# Reading a minibinder interface, mutation by mutation

The surface covered by this binder is mostly helical. Near the start of the target chain, a helix displays methionine, leucine and alanine among charged side chains, and neighboring helices and loops extend the site. The target is a homing endonuclease LAGLIDADG domain-containing protein from unclassified Nitrososphaerota, and the binder is a helical miniprotein of 85 residues.

Target sequence: MGAMAALAAEMDRREREDMTPMRLLVLLLGTMGEIKHKTRLQKYAFLADSQYSQSQDGSKTKDLVCRWKLHRCGPFSEYLDLCVREAMDARLVTASEIRANKSRHTTYRLTVRGNAEHRRLLQSRKRVSRSIRGLLARFQHDSSEAALAKLVAKTTLETNLPGPAHAAC

Starting binder: SVEPFKASLRRQLQPSLGFTLAFLEFLENLDKIYAEMIAAVRAAGGGGAADARIAALRQQKKEMRKELTKEFKKEYKKELRRKRR

Predicted starting complex, target first:
Amino acid sequence: MGAMAALAAEMDRREREDMTPMRLLVLLLGTMGEIKHKTRLQKYAFLADSQYSQSQDGSKTKDLVCRWKLHRCGPFSEYLDLCVREAMDARLVTASEIRANKSRHTTYRLTVRGNAEHRRLLQSRKRVSRSIRGLLARFQHDSSEAALAKLVAKTTLETNLPGPAHAAC
Amino acid sequence: SVEPFKASLRRQLQPSLGFTLAFLEFLENLDKIYAEMIAAVRAAGGGGAADARIAALRQQKKEMRKELTKEFKKEYKKELRRKRR
Repeated sequence: MGAMAALAAEMDRREREDMTPMRLLVLLLGTMGEIKHKTRLQKYAFLADSQYSQSQDGSKTKDLVCRWKLHRCGPFSEYLDLCVREAMDARLVTASEIRANKSRHTTYRLTVRGNAEHRRLLQSRKRVSRSIRGLLARFQHDSSEAALAKLVAKTTLETNLPGPAHAAC
Repeated sequence: SVEPFKASLRRQLQPSLGFTLAFLEFLENLDKIYAEMIAAVRAAGGGGAADARIAALRQQKKEMRKELTKEFKKEYKKELRRKRR
């Protein structure tokens, strides 16, 4: 009885947080227009989460919005991956596949409905939106996979993520 | 009972944020809270009792998500009617 009420009060407290994985996802796609490949989406989200957390007072890695773990190809968030699937089920996000030659290329974009939610988010959470857009502006001309991987590796060392120390990719 | 969570959801469904995004964020926070409770059970000690408790928490979350989805659909219908006035 009291335990359920306390959990519900915690839900209210968390709503006041300026950033969630779902907000991060919507802001990323709305700001960048599109993101190619799941691995790229994970990398951009990791960079944005890490820099947003560093810009806040308080502790470092424990304040990350997505729960990041080191996998063989670098940081990965199962929570963000779940958010993408739920956003697609809710028709906020679409994943387009382009089959070219031997490979598939998945591109993530907001739908028309997703863009409407992004615009509402920009109005209702202006400080969070400005912070993320400012951070992402530094990545807009980063088209090289090598440059992105280098920045991710540097940021990974600075955040001290849990998991294997030997990330190969 | 799920009623305190339904009340919290109703408080968080604000017109300025948009109902769909608010609901998905609510579910996201619910999943995090249950993940934290499960992690706490594991940290306190393993074994059969801990496994049973984790399974109960997962089932409770699953039932909670179903009831909250019903509440969301109800509130969304109310919002559509309010806008048509």

Every structure and binding outcome here was computed, and nothing was measured in the lab. Each variant was made from, and compared with, the best design up to that point, called the template. Mutations always refer to the binder.

## 1. S8R, Q12D and E28D

The binder's Ser8 hydrogen-bonded to target Asp12, and its Gln12 to the backbone of target Met11. Its Glu28 lay against target Pro21, Met22 and Cys83, with a hydrogen bond to the Met22 backbone. Computed binding went down. The variant could not be placed reliably on the target, so lost hydrogen bonds are only a possible cause.

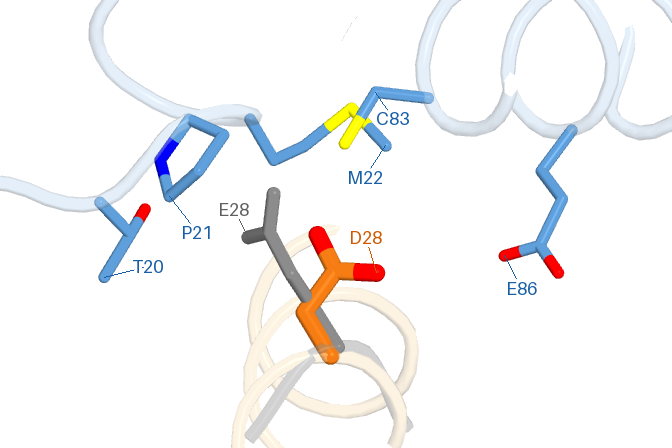
E28D overlaid on the template's pose, with the old side chain in gray, the new one in orange, and target residues including Pro21, Met22 and Cys83 in blue. The close-ups each come from a single predicted structure, whose polar contacts are dashed; a bond that most other predictions lack is treated as absent in the text.

## 2. I33Q

Ile33, on the binder's second helix, nestled against target Glu10, Met11 and Arg14. With glutamine there, computed binding went down, and the model settled on no dependable arrangement. A polar amide probably suits the methionine and its neighbors' carbon stems less well than a branched hydrocarbon does.

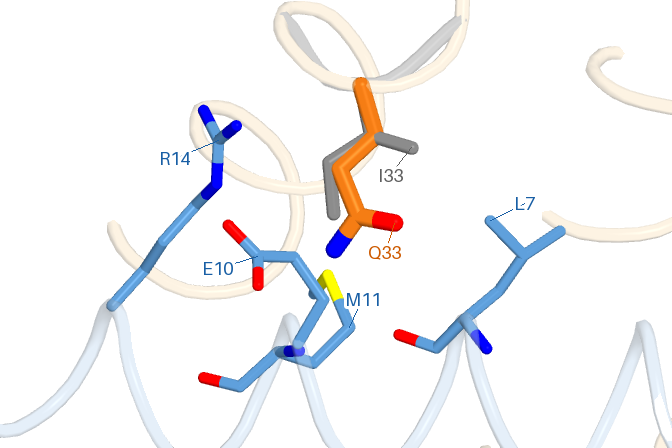
I33Q on the template's pose, beside target Leu7, Glu10, Met11 and Arg14.

## 3. I33R

The same isoleucine next to target Met11 became arginine. Computed binding again went down, leaving the binder's placement uncertain. Arginine might have paired with target Glu10, but it would also bring charge to a nonpolar contact and could repel target Arg14.

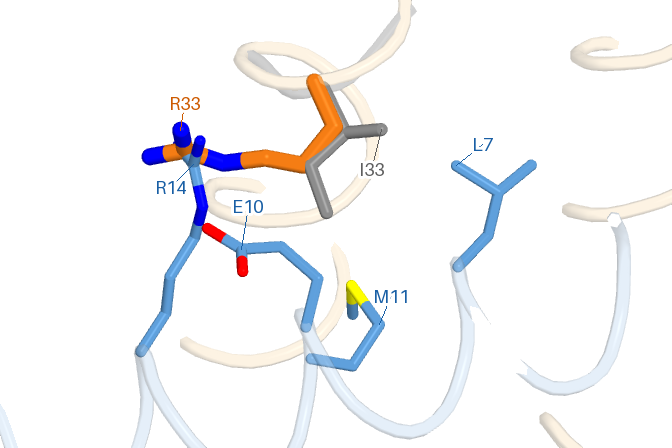
I33R on the template's pose, beside target Leu7, Glu10, Met11 and Arg14.

## 4. R11Y and M64W

Binder Arg11 formed a salt bridge with target Asp12, while Met64, on the binder's third helix, touched target Met4. Replacing both sent computed binding down. No trustworthy complex emerged, but tyrosine cannot keep the charge pair and tryptophan may have been too bulky.

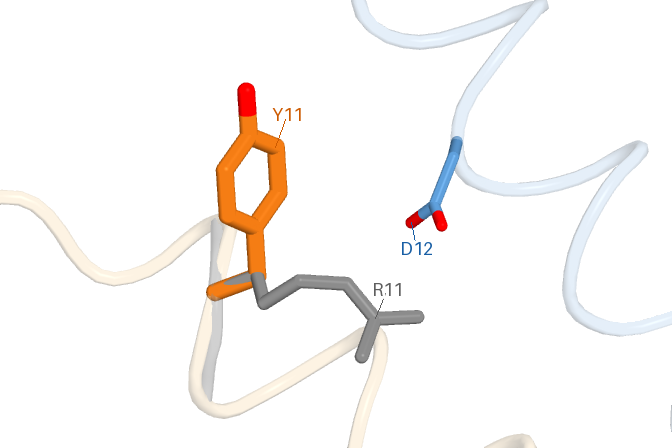
R11Y superimposed on the template's pose near target Asp12.

## 5. N29H, L30V and I33K

The binder's Asn29, Leu30 and Ile33 all met target Met11, and Asn29 and Ile33 also reached target Arg14. Computed binding went down sharply. The new contacts could not be established, though reshaping so much of the methionine's surroundings plausibly spoiled the fit.

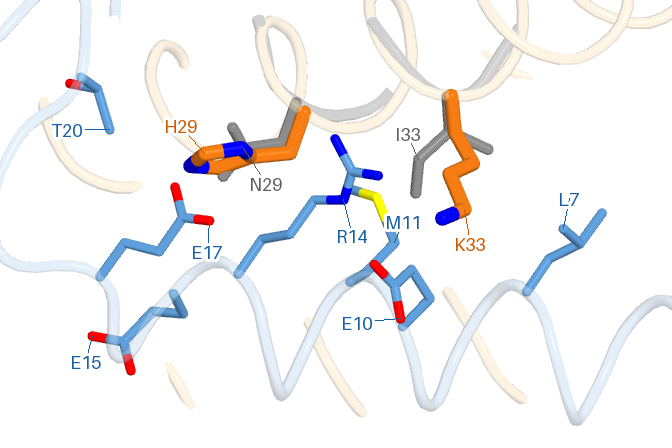
N29H and I33K on the template's pose, with target Glu10, Met11, Arg14 and nearby residues.

## 6. L21A, K32Q and A35E

Binder Leu21 rested on target Met22 and Glu117. Binder Lys32 touched target Pro21 and hydrogen-bonded to the backbone of target Val65, while binder Ala35 had no consistent partner. Computed binding went far down, with no reliable docking. Lost nonpolar bulk or the shift toward negative charge could have been responsible.

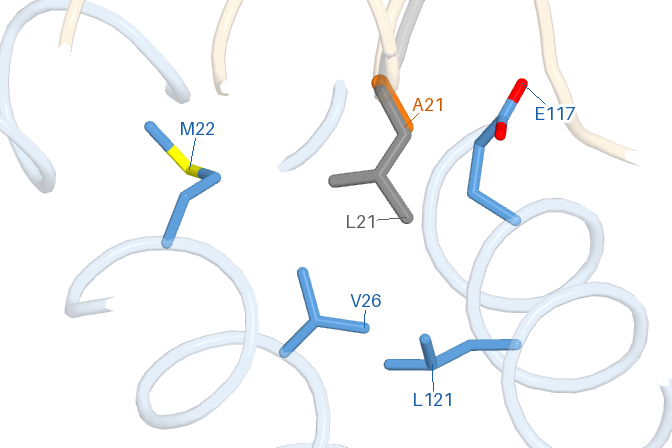
L21A on the template's pose, near target Met22, Val26, Glu117 and Leu121.

## 7. S8R, F26Y and R65K

In the template, Ser8 hydrogen-bonded to target Asp12, Phe26 leaned on target Met11, and Arg65 formed a salt bridge with target Glu86. Together the mutations took computed binding down steeply. The predicted complex was too uncertain to show why, and the starting design remained the template.

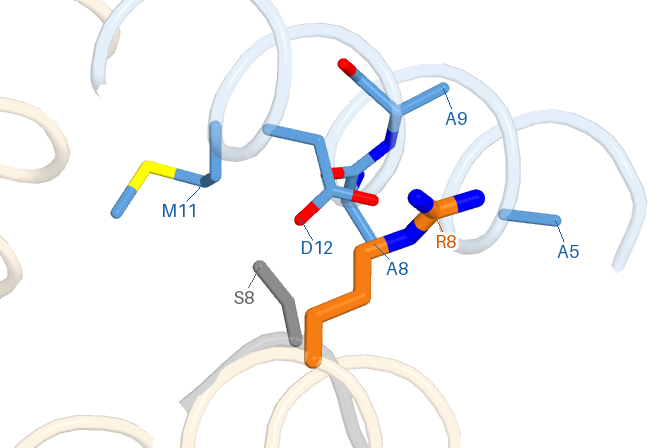
S8R overlaid on the template's pose, near target Ala8, Met11 and Asp12.

## 8. F5L and Y34F

Phe5, on the binder's first helix, covered target Met4, Leu7, Ala8 and Met11, and binder Tyr34 only grazed target Met4. Computed binding went up, and this variant became the template.

Leu5 kept to target Met4 and Leu7, and Phe34 brushed Leu7. Elsewhere, binder Ser8 gained contact with target Ala8, binder Thr20 hydrogen-bonded to target Glu86, and the binder's Leu30 replaced its Met37 against target Leu7. Smaller side chains may have let the helices settle differently, although neither mutation was tested alone.

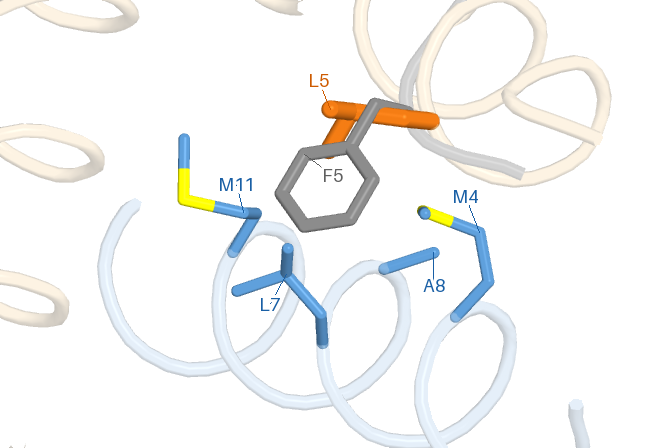
F5L with the old binder laid onto the new pose, among target Met4, Leu7, Ala8 and Met11.

## 9. E25V

In the new template, Glu25 lay against target Pro21. Valine sent computed binding up by a large margin and was carried forward.

Val25 touched the same proline, while binder Leu30 lost contact with target Met11. The contacts alone do not explain the gain. A likely reason is that a compact hydrocarbon suits the proline ring and avoids the cost of pulling a charged group away from water.

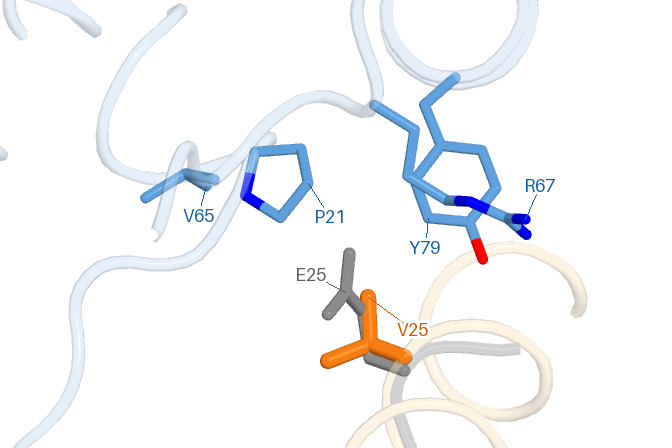
E25V beside target Pro21, Val65, Arg67 and Tyr79.

## 10. S8I, R11K and V25W

The binder's Ser8 and Arg11 held target Asp12 by a hydrogen bond and a salt bridge, and its Val25 sat on target Pro21. Computed binding went down.

Lys11 preserved the salt bridge. Ile8 touched target Ala8, Met11 and Asp12 without the hydrogen bond, and Trp25 spread across target Arg14, Glu15, Asp18, Thr20 and Pro21. The missing bond, or a large ring covering charged residues, may have outweighed the added contact.

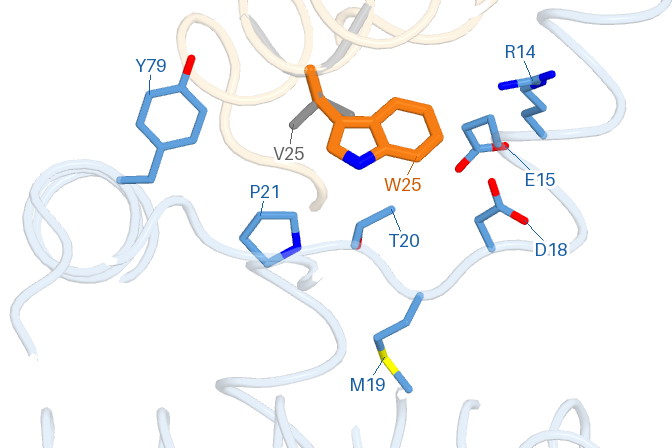
V25W with target Arg14, Glu15, Asp18, Thr20, Pro21 and their neighbors.

## 11. E28M

Binder Glu28 now lay alongside target Arg67. When it became methionine, computed binding went down.

Met28 turned to target Tyr79. Nonpolar contacts appeared elsewhere, including binder Leu17 against target Ala90 and Leu92, but the binder's Phe19 backbone and Thr20 lost hydrogen bonds to target Glu86. Those bonds and a negative charge near the arginine were probably worth more.

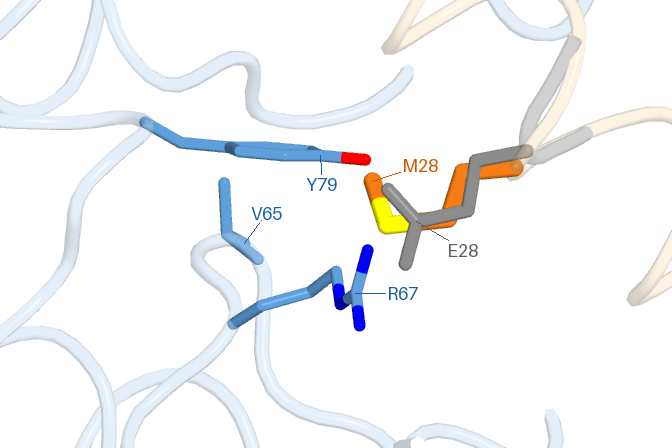
E28M near target Val65, Arg67 and Tyr79.

## 12. F19W, L24E and M64K

The backbone of binder Phe19 hydrogen-bonded to target Glu86, binder Leu24 pressed against target Tyr79, and binder Met64 covered target Met4 and Leu7. Computed binding went down a long way.

Trp19 only skimmed Glu86, Glu24 stayed against Tyr79, and Lys64 kept Met4 but lost Leu7. Putting charges into nonpolar contacts was probably costly, though the lost backbone bond may also have mattered.

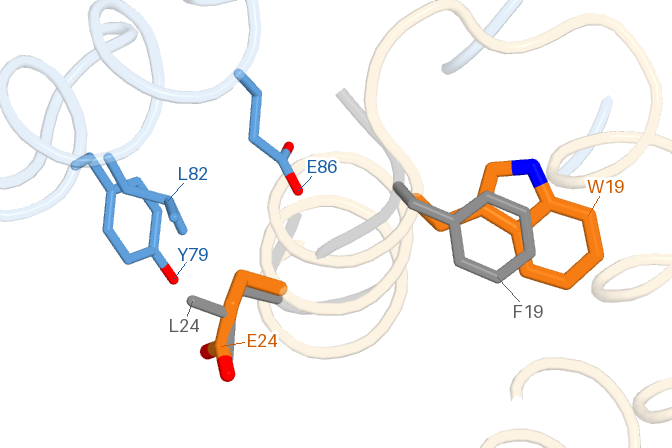
L24E and F19W beside target Tyr79, Leu82 and Glu86.

## 13. L17P, L21I and E28D

Leu17, in a binder loop, made glancing contact with target Glu15 and Met22. Binder Leu21 sat among target Pro21, Tyr79, Leu82 and Cys83, and binder Glu28 lay by target Arg67. Computed binding went up, and all three mutations entered the template.

Pro17 rested on target Met22 and Leu92. Ile21 lost Cys83 but kept its other partners, including a backbone hydrogen bond to target Glu86, while binder Phe19 lost its own bond to that glutamate. Asp28 formed a salt bridge with Arg67 and a hydrogen bond to Tyr79.

The shorter acid may have been better positioned, and proline may have stiffened the loop, but the credit cannot be divided. E28D had also appeared in variant 1, with different companions and a different template, where computed binding went down.

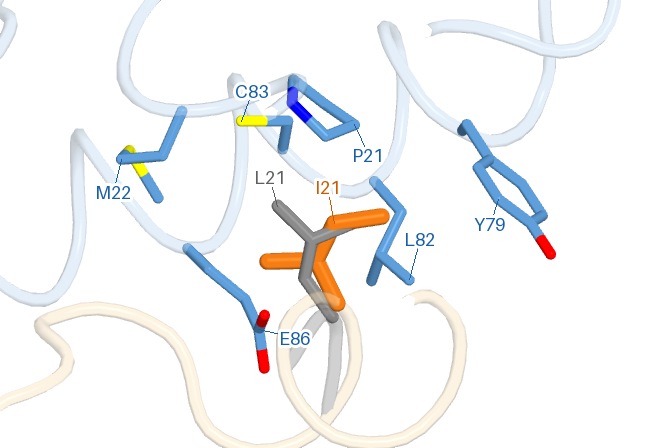
L21I among target Pro21, Tyr79, Leu82, Cys83 and Glu86.

## 14. S8H, D28M and I33K

Binder Ser8 hydrogen-bonded to target Asp12, binder Asp28 engaged target Arg67 and Tyr79, and binder Ile33 contacted target Leu7, Glu10, Met11 and Arg14. Computed binding went down heavily.

His8 touched Met11 and Asp12 on the target without a hydrogen bond, Met28 made only faint contacts, and Lys33 lost Met11 and Arg14. Binder Gln12 also lost its bond to the target backbone. The damage was probably spread across the interface.

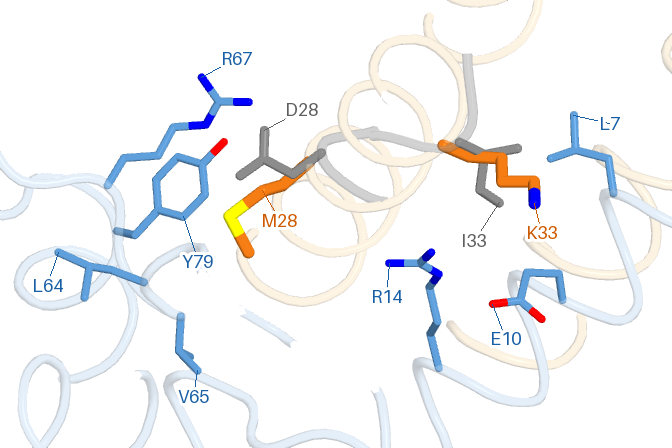
I33K and D28M with target residues including Leu7, Glu10, Arg14, Arg67 and Tyr79.

## 15. S8I

This variant changed only binder Ser8, which touched target Ala8 and hydrogen-bonded to target Asp12. Computed binding went down.

Ile8 still touched both residues, and binder Leu5 gained contact with Ala8, but the hydrogen bond was gone. This suggests that a small hydroxyl serves the aspartate better than extra nonpolar bulk.

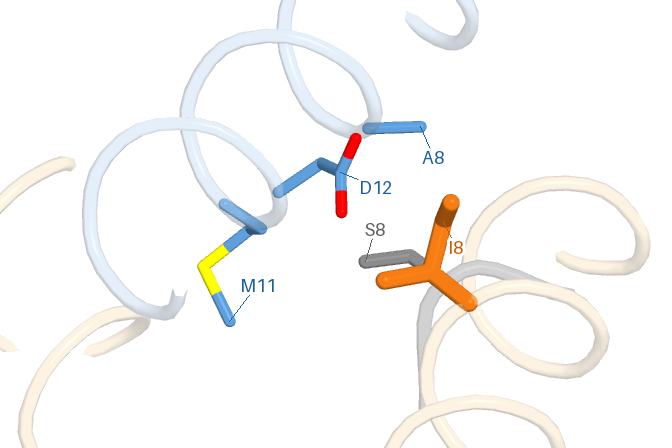
S8I next to target Ala8, Met11 and Asp12.

## 16. I21Y and K32E

Binder Ile21 fitted among target Pro21, Tyr79 and Leu82, and binder Lys32 formed a salt bridge with target Asp63. The pair of mutations drove computed binding far down.

Tyr21 lay instead by target Met22 and Leu92 and hydrogen-bonded to target Glu117. Glu32 left Asp63, and the binder's Thr20 and Leu24 lost target Leu82 and Tyr79, respectively. An oversized ring, repulsion between acids, or both may have displaced the second helix.

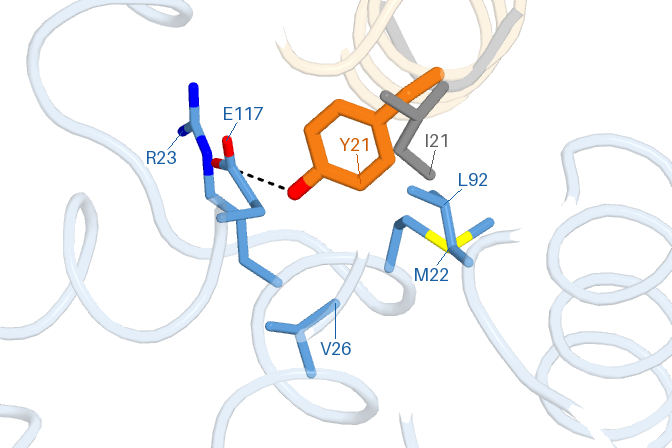
I21Y with the old binder laid onto the new pose, near target Met22, Leu92 and Glu117.

## 17. P15R

Pro15, in a binder loop, had no lasting contact with the target. With arginine in its place, computed binding was essentially unchanged, and the template was kept.

Arg15 did form a salt bridge with target Glu15. Competition from water, or the loss of proline's rigidity, may have cancelled any benefit.

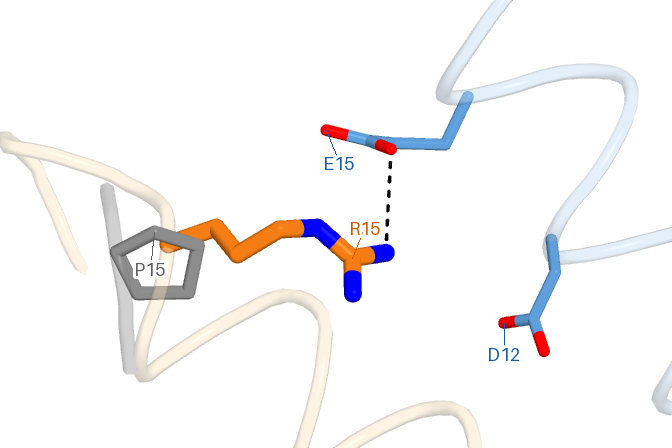
P15R near target Asp12 and Glu15.

## What this target wants from a binder

The best design overall was variant 13, carrying F5L, L17P, L21I, E25V, E28D and Y34F. Its computed binding was far above that of the start, and its interface was predicted with confidence.

Final binder: SVEPLKASLRRQLQPSPGFTIAFLVFLDNLDKIFAEMIAAVRAAGGGGAADARIAALRQQKKEMRKELTKEFKKEYKKELRRKRR

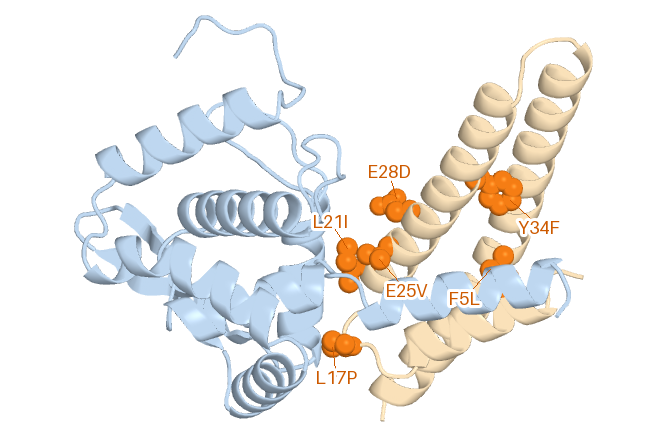
The final complex, with the target in pale blue, the binder in pale orange, and side chains that differ from the start as orange spheres.

The predictions favor nonpolar cover for target Met4, Leu7 and Met11, supplied here by the binder's Leu5, Phe26, Leu30, Ile33 and Met64. Around target Pro21, Tyr79 and Leu82, they favor modest aliphatic side chains at binder positions 21, 24 and 25, with the binder's Pro17 reaching target Met22 and Leu92 nearby. Single mutations gave the clearest support to Val25 and Ile33.

Around those patches, the predictions favor matched polar partners. Binder Ser8 and Arg11 served target Asp12, binder Thr20 bonded to target Glu86, binder Asp28 joined target Arg67 and Tyr79, and binder Lys32 paired with target Asp63. Only positions 8 and 28 among these were changed alone.

The predictions argue against polar or charged residues at binder position 33, glutamate at 25, and nonpolar replacements for the hydroxyl at 8 or the acid at 28. Less directly, the combined mutations warn against large rings at 21 or 25 and charges at 24 or 64. Extra contacts alone did not reliably raise computed binding, so each side chain is best judged by how its size and chemistry suit the surface it faces.